A histidine on a helix, with a leucine beside it, lay at the heart of this site on methylenetetrahydrofolate reductase from Actinomycetota. The binder was a 115-residue nanobody. Every structure and every effect on binding described here was computed rather than measured.

Target sequence: MNATDNTAAHAHASNVAMAIAMQRVGVEPILQVVCRDKNRIAQQADIMGAALHGVENICCLTGDDVTAGDEPEARRVFDLDGPQLVRLANSLKEGRYLSGRKIDPAPSLVIGAVENPATHPLDYRAQRAAKKILAGARFLQLQICYHPERLEAFVAALHLNGFTDKCAILPTVVAVKGPGPLRFMDSSVPGISVPTETIARVADADDSAEEAYQLVLEQCQHALALPGVRGLHLTDFRKDGSMSRLCTDLGIRPRSDRESRANDFALAN

Starting nanobody: QLQLVESGGGLVQAGGSMRLSCAASRNDNRYIYGWHRQAPGKQRELVAKIVSSRTKYADSVKGRFTISRDNTKNTVYLQMNSLKVEDTAVYYCAADPRSNSWAYWGQGTQVTVSS

In silico complex, binder last:
Amino acid sequence: MNATDNTAAHAHASNVAMAIAMQRVGVEPILQVVCRDKNRIAQQADIMGAALHGVENICCLTGDDVTAGDEPEARRVFDLDGPQLVRLANSLKEGRYLSGRKIDPAPSLVIGAVENPATHPLDYRAQRAAKKILAGARFLQLQICYHPERLEAFVAALHLNGFTDKCAILPTVVAVKGPGPLRFMDSSVPGISVPTETIARVADADDSAEEAYQLVLEQCQHALALPGVRGLHLTDFRKDGSMSRLCTDLGIRPRSDRESRANDFALAN
Amino acid sequence: QLQLVESGGGLVQAGGSMRLSCAASRNDNRYIYGWHRQAPGKQRELVAKIVSSRTKYADSVKGRFTISRDNTKNTVYLQMNSLKVEDTAVYYCAADPRSNSWAYWGQGTQVTVSS
């Protein structure tokens, strides 16, 4: 389960406190750390503080601009960029603060990052992902992509250059139930574009919910067939129990109940 | 168990062109395919590789060689233009599902470029 850091630039309860609370109830959290809201001092403190309580999974994000949120007059921070934040987390994992001051014992961390495979220039996105992998990212969660050729080209660029052997590439697929979520993502979520024909396919179907399911299945099948992909990140917007059906139709076994609950970054839900 | 069979090699004059083919025994899109070459007395070197729509080339062949794949025929091609005497080598087709190793190799085809 993901402990987000002020999602969509809206104020929320501390992600560190949420990650510790998840750990206490037996949910394996992923602490998200964003560049937007905190400088490198606060980011190191948050990671180390969470690690004291057994939080091991770190996901480094840029974060949405403050202008998209409920406090548009807040001053953005962006002390570090995405690759630099990954390097910060990796330095802590290796037993050093950015200053070089030693940490003994070093925290046990699994470091990940995010990237959008569909945003132009496409080669820039693969290069930025490669920088994060070189900086120490061991999983890379990709934004939902409704352009299969762009996803394919992104993953192939990483794969040809040897980056997928060291880093688990995890494309996101969003289990939608109709055309509404597709229209919302196309119009309102920066960096997501949904082809008109994809929306029309679902909207014009006799059974939009079933056609949306078939679209989701096709996206999963395509992503899992890409050389260098190790799994999926599934987001369940259907909330109708269809994730069990999806695993069956893909020929993948569900994890144990504990693993299923922690599956938001590999296979949602 | 993937089998790779090269063809299309032979003798060609400098400045000429030649296309090598590598027939794969299975239709498997999961593999990186590559062409390697070994000149007499030299180590085997990667020439070009392909996966999906992406290609990568050795600096010595950029702009002269093109790797391509026909998924309907399970065949990988190496189009070699503006051939030089130093391109003379045995050319091998190779494949692997991983990015930095080569599990499967063909027997090779000789390319000889005469001056």

Numbering runs sequentially along each chain and follows no antibody scheme. The target's central pair, His159 and Leu160, was met by all three binder loops: Ile32 from CDR1; Lys49, Val51 and Arg54 from CDR2; and Pro97 and Ser99 from CDR3. Each step was compared with the parent, the best design up to that point.

## Step 1: S52L

Ser52 in CDR2 lay against the target's Glu152 and hydrogen-bonded to it. Variant S52L behaved as an improved binder in the prediction and became the parent. Leucine gave up the hydrogen bond but packed against the target's Glu152, Ala156 and Pro227. That wider nonpolar contact probably helped, although other contacts shifted too, including a new backbone hydrogen bond from binder Asn100 to target Asp165.

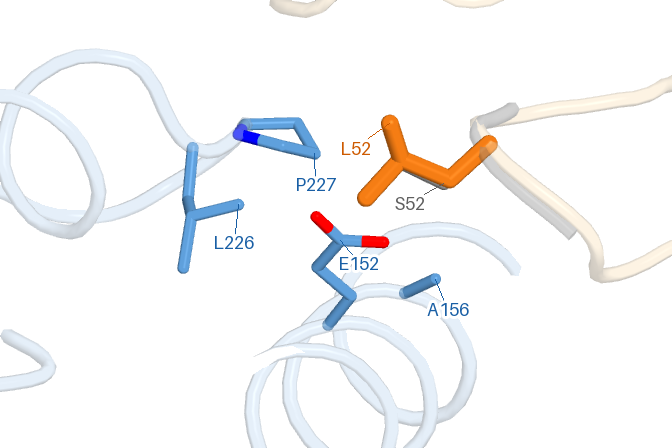
S52L beside target Glu152, Ala156 and Pro227, with the old side chain gray, the new one orange and the target's residues blue. Throughout, dashed lines are the polar contacts of just the one model drawn; the description keeps to bonds found in a majority of the models.

## Step 2: K56Y

The binder was altered by K56Y, at a CDR2 lysine that touched the target's Leu160 and hydrogen-bonded to Asn161. Its predicted grip was thereby greatly loosened, and the parent stayed. The complex could not be modelled with confidence. A rigid ring may have been unable to reproduce the flexible lysine's reach to Asn161.

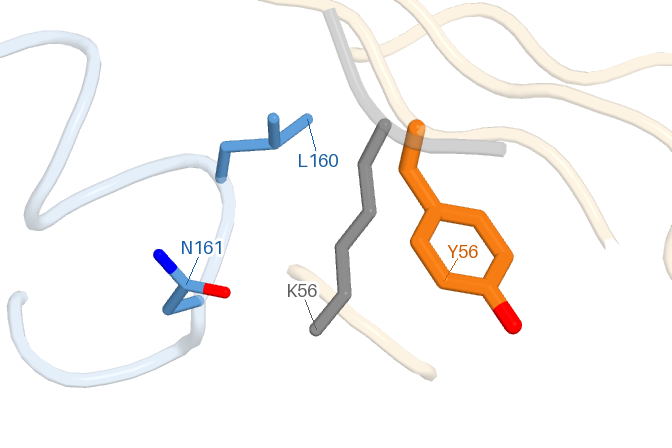
K56Y with target Leu160 and Asn161.

## Step 3: R30L

Arg30 in CDR1 rested along the target's Ala225, Leu226 and Pro227, where a helix gave way to a loop. R30L was computed to be strongly unfavorable for binding and was dropped. No reliable pose emerged. Leucine perhaps lacked the length and positive charge that suit the exposed carbonyls at a helix end.

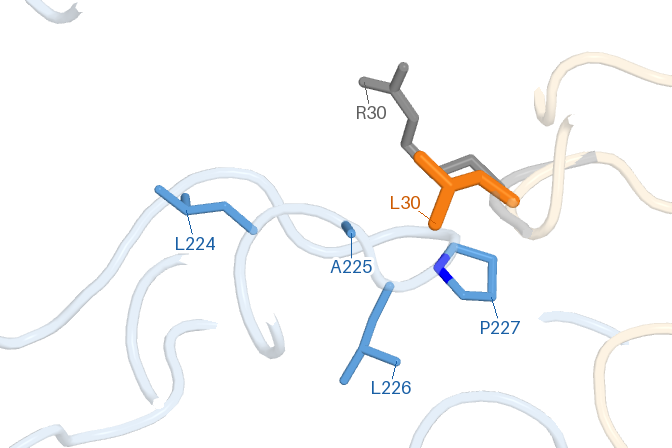
R30L laid onto the parent's pose, near target Leu224 through Pro227.

## Step 4: R30S/N100G

This step replaced the same arginine together with Asn100 in CDR3, which hydrogen-bonded to the target's Asp165 and the backbone of Gly162. Had R30S/N100G been adopted, the target would have been held far more weakly, according to the prediction. The variant found no dependable placement. Shortening both side chains plausibly removed support at two separate places, but their shares of the loss could not be told apart.

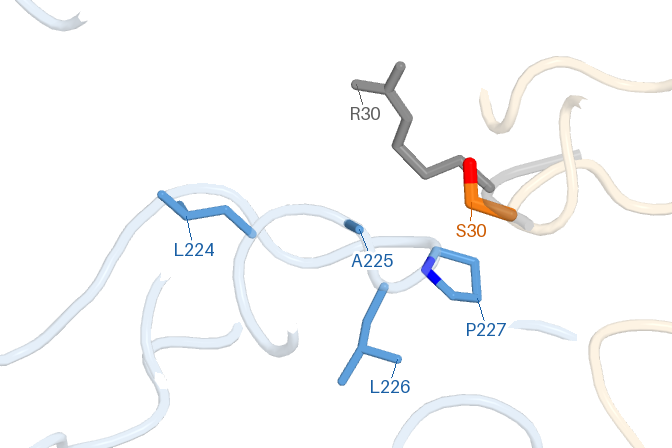
R30S laid onto the parent's pose, beside target Leu224 through Pro227.

## Step 5: V51A/N100T

Val51 in CDR2 sat among the target's Ala156, His159, Leu160 and Pro227, while Asn100 bonded to the target loop at Gly162 and Asp165. The V51A/N100T variant's predicted affinity was much lower than the parent's, and it was set aside. Its position on the target was uncertain. Alanine may have underfilled a nonpolar patch, threonine may have fallen short of asparagine's partners, or both.

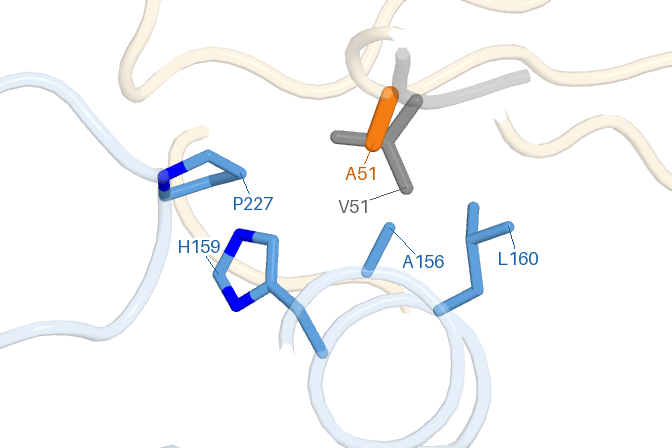
V51A among target Ala156, His159, Leu160 and Pro227.

## Step 6: R30K

Lysine replaced the binder's Arg30, which lay along target Ala225, Leu226 and Pro227. Variant R30K was modelled as a binder about equivalent to the parent, and arginine was retained. Lysine kept that packing and hydrogen-bonded to the backbone of target Leu224, while binder Val51 lost contact with His159. Set against leucine, this suggested that position 30 suited a long, positively charged side chain.

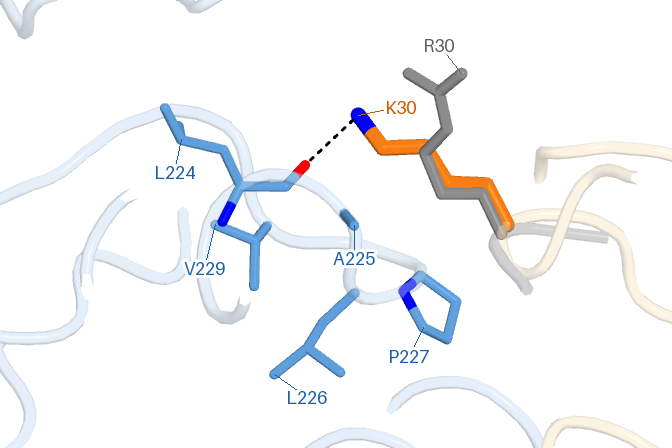
R30K with target Leu224 through Pro227 and Val229.

## Step 7: R30M/R98E

Here Arg30, with its contacts from target Ala225 to Pro227, was changed alongside Arg98 in CDR3, which only grazed the target's His159 and Asp165. R30M/R98E was predicted to be very unfavorable for binding and was not kept. No trustworthy complex resulted. Methionine offered length without charge, and glutamate could have repelled Asp165, so either might have been responsible.

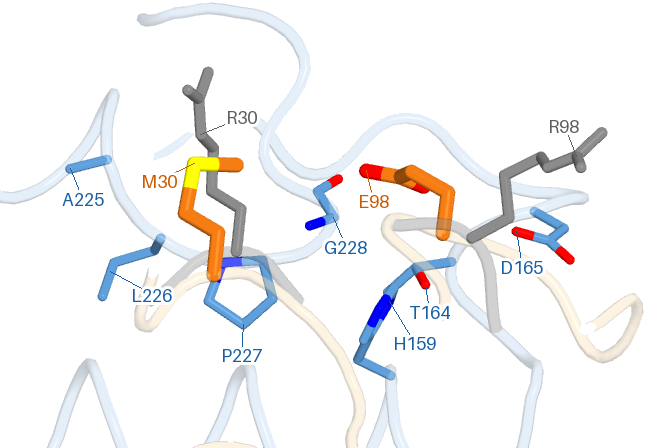
R30M/R98E laid onto the parent's pose, with target His159, Asp165 and Ala225 through Gly228.

## Step 8: V51F/P97N

Binder Val51 occupied the patch between target Leu160 and Pro227, and the backbone of Pro97 in CDR3 hydrogen-bonded to target His159. With V51F/P97N, the target was expected to be held far more weakly, so the parent stood. The binding geometry was left unresolved. Phenylalanine may have crowded the patch, or losing proline may have slackened CDR3.

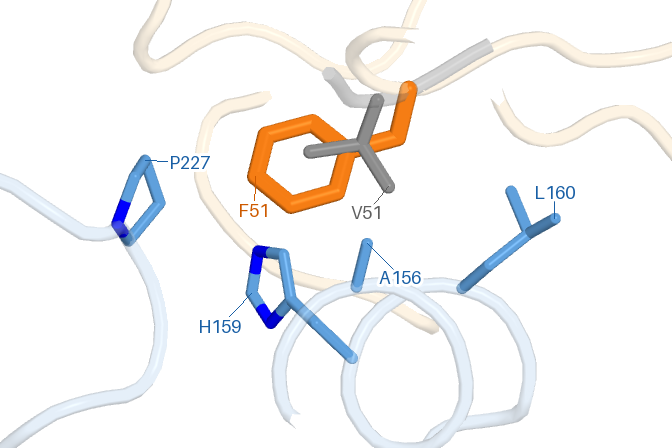
V51F with target Ala156, His159, Leu160 and Pro227.

## Step 9: N29I

Asn29 in CDR1 made only glancing contact with the target's Ala225 and Pro227. The N29I variant's computed affinity was far below the parent's, and the change was discarded. Isoleucine made no consistent contact, and in CDR3 both Ser99 and Asn100 lost their backbone hydrogen bonds to target Asp165, though Ser99 gained a bond to the backbone of His159. The contacts at position 29 itself did not explain so large a loss.

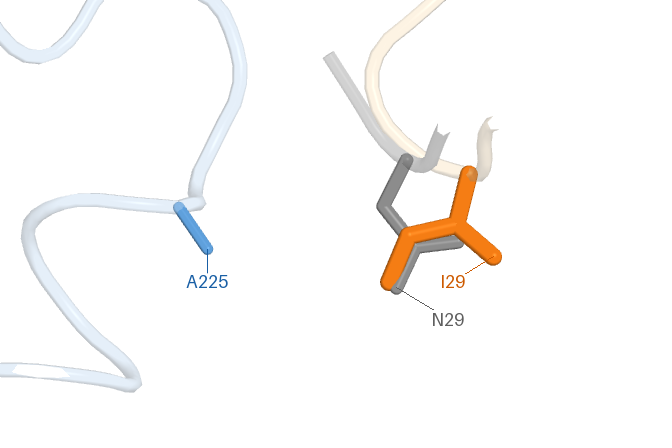
N29I near target Ala225.

## Step 10: R30Y/N100E

Tyrosine replaced the binder's Arg30, which lay against target Ala225 through Pro227, and glutamate replaced Asn100, the partner of target Gly162 and Asp165. Variant R30Y/N100E behaved as a severely compromised binder in the prediction and went no further. It lacked a credible pose. An acid next to Asp165 and the lost charge at position 30 were both plausible causes.

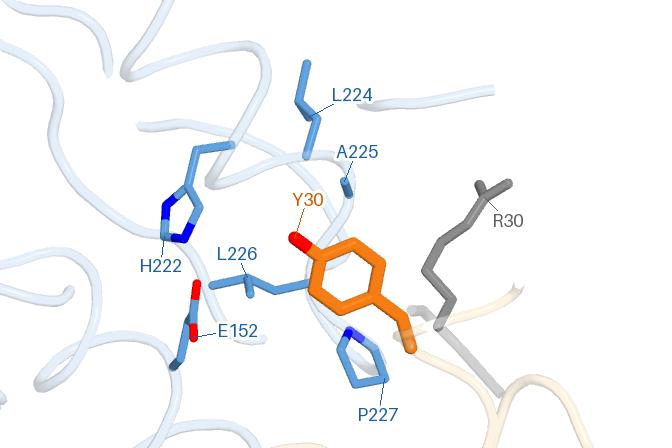
R30Y with target Glu152, His222 and Leu224 through Pro227.

## Step 11: L52N/R54F

The binder was altered in CDR2 by L52N/R54F. Leu52 had packed against the target's Glu152, Ala156 and Pro227, while Arg54 had touched Ala156 and Ala157 and formed a salt bridge with Asp123. The modelled grip was tightened, and this variant became the parent.

Phe54 lay across the target's Glu152, Ala153 and Ala156, whereas Asn52 only brushed Pro227. Elsewhere, binder Ile32 regained contact with His159 as Val51 lost it, and Arg30 stopped packing against Ala225 and Pro227. Alanines leave a helix face open to a flat ring, which may have outweighed the lost salt bridge and leucine packing, but neither change was tried alone.

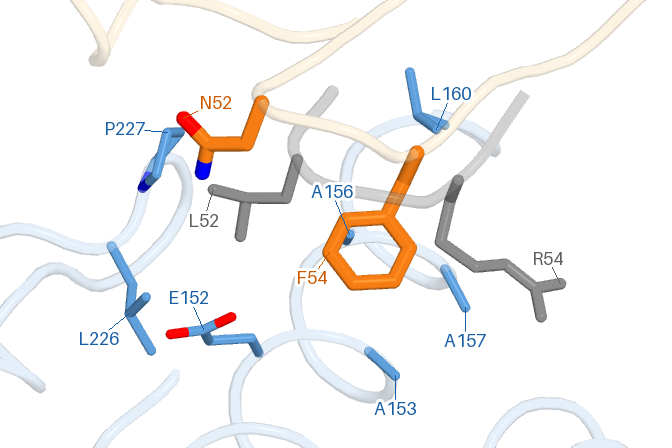
L52N/R54F with target Glu152, Ala153, Ala156, Ala157 and Pro227.

## Step 12: S99H

Ser99 in CDR3 nestled against the target's His159 and Gly162, hydrogen-bonding to Thr164 and Asp165, with a further bond from its backbone to Asp165. S99H was predicted to be highly unfavorable for binding and was rejected. The nanobody could not be placed reliably. The imidazole ring was probably too large for this tight turn of the target.

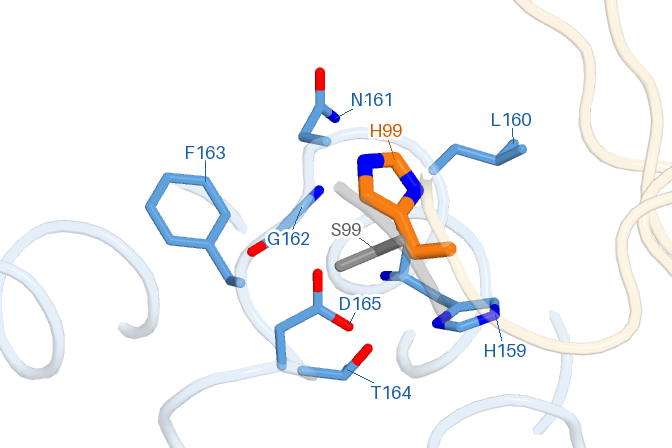
S99H with target His159 through Asp165.

## Step 13: I50F

Ile50 in CDR2 scarcely reached the target's Leu160. Had I50F been adopted, the predicted hold on the target would have been much weaker. No convincing complex formed, and so slight a contact did not explain why. A bulkier residue might have disturbed its binder neighbors Lys49 and Val51, both of which met Leu160.

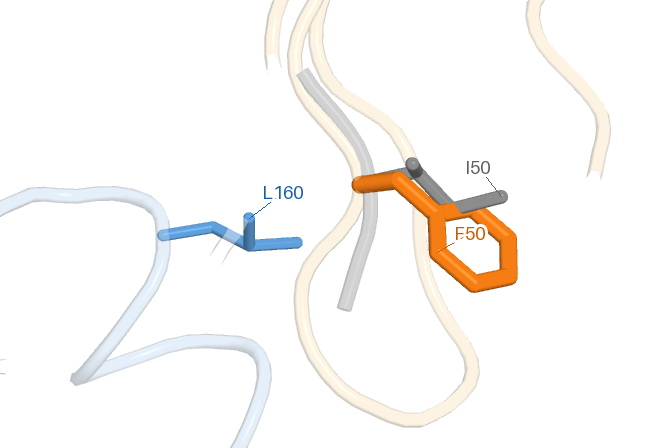
I50F laid onto the parent's pose, near target Leu160.

## Step 14: F54V

The binder's Phe54 covered target Glu152, Ala153 and Ala156. The F54V variant's modelled affinity was much lower than the parent's, so phenylalanine stayed. Valine still touched both alanines and reached Leu160 but left Glu152, and CDR3 lost hydrogen bonds to target Gly162 and Asp165. Nonpolar character alone seemed insufficient, and the ring's breadth may have helped seat the whole nanobody.

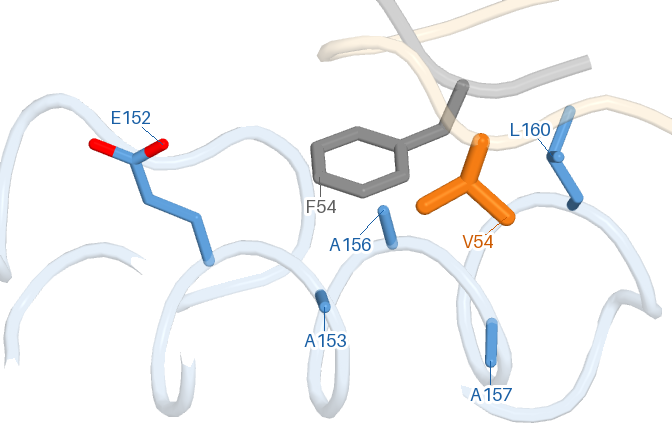
F54V with target Glu152, Ala153, Ala156 and Leu160.

## Step 15: I50V/T55P

Ile50 and Thr55, both in CDR2, each made marginal contact with the target's Leu160. Variant I50V/T55P was computed to be a badly compromised binder and was left behind. It had no well-defined pose, and the old contacts offered little explanation. Proline could have distorted the backbone beside Phe54, or valine could have weakened packing within the nanobody.

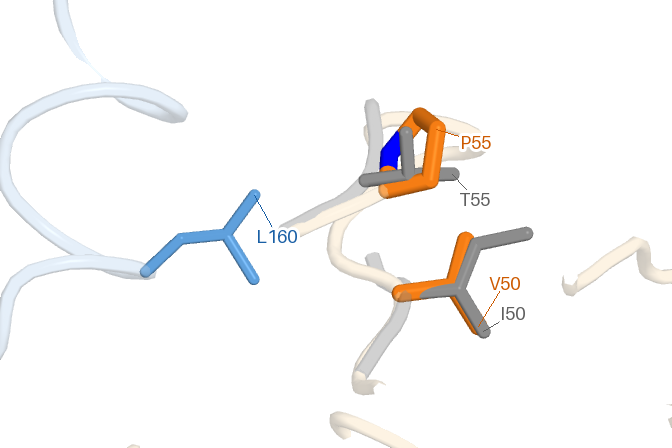
I50V/T55P laid onto the parent's pose, beside target Leu160.

## Step 16: V51A/S99A

The binder was altered by V51A/S99A. In this parent Val51 touched the target's Leu160 and Pro227, and Ser99 lay against His159 and Gly162 while bonding to Thr164 and Asp165. The predicted grip was sharply loosened, and the pair was not carried forward. No secure placement was found. This step alone could not distinguish lost valine packing from loss of the serine hydroxyl.

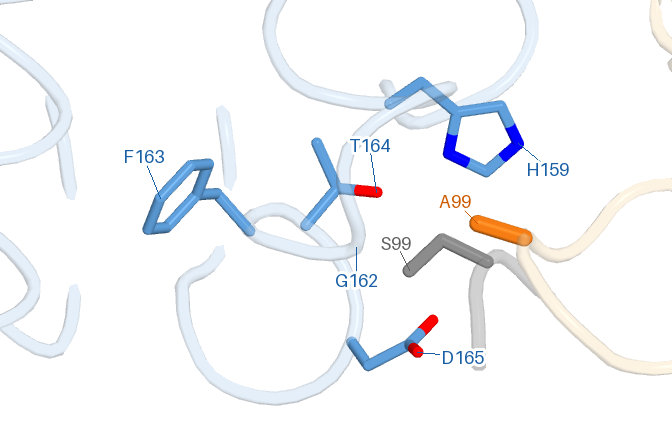
S99A, one change of the pair, with target His159 and Gly162 through Asp165.

## Step 17: S99A

Made alone, S99A removed the binder hydroxyl that bonded to target Thr164 and Asp165. The change was predicted to be favorable for binding and was kept. Alanine preserved the packing against His159 and Gly162 and the backbone hydrogen bond to Asp165. Small size apparently mattered more than the hydroxyl, whose bonds may not have repaid the cost of shedding water. The result also pointed to V51A as the source of the loss in step 16.

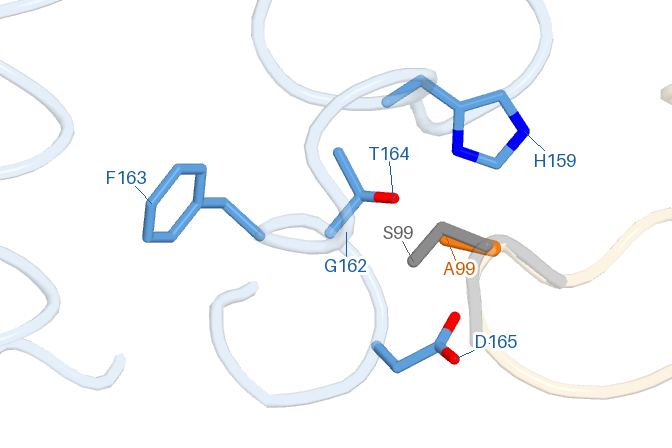
S99A with target His159, Gly162, Thr164 and Asp165.

## The final design and what the target favored

The best design of the series came from step 17 and differed from the start by S52N/R54F/S99A. It ranked far above the start in predicted binding, with moderate confidence in its modelled interface.

Final nanobody: QLQLVESGGGLVQAGGSMRLSCAASRNDNRYIYGWHRQAPGKQRELVAKIVNSFTKYADSVKGRFTISRDNTKNTVYLQMNSLKVEDTAVYYCAADPRANSWAYWGQGTQVTVSS

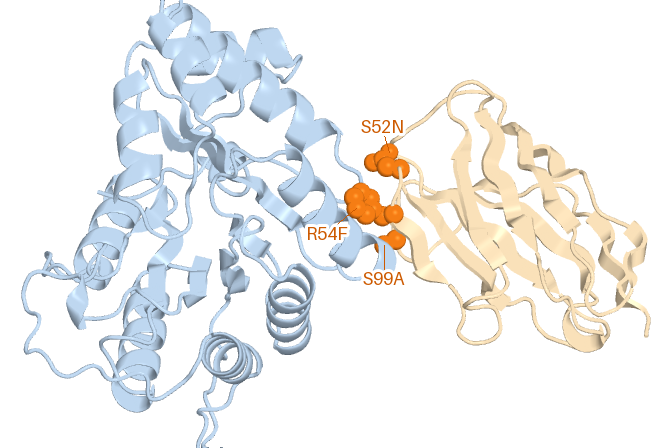
The whole final complex, with the target pale blue, the binder pale orange and the side chains that differ from the start as orange spheres.

The predictions favored nonpolar cover for the target helix running from Glu152 to Asn161: a broad ring at binder position 54, valine at 51 between Leu160 and Pro227, and Ile32 against His159 and Leu160. The binder's Lys49, Lys56 and Pro97 backbone added hydrogen bonds along that helix, although Ile32 and Lys49 were never varied. Leucine outranked serine at position 52, but the best design carried asparagine there alongside Phe54.

On the flanks, the predictions favored arginine or lysine at binder position 30, near the backbone of target Leu224, and a small residue at 99, preferably alanine, with the CDR3 backbone bonded to target Asp165. Binder Asn100 also held that target loop and appeared worth keeping, though it was only ever changed together with another residue.

The predictions weighed against rings at binder positions 50, 56 and 99, smaller side chains at 51 and 54, and leucine at 30. They also argued for leaving Asn29 and Ile50 alone, since both were costly to replace despite hardly touching the target.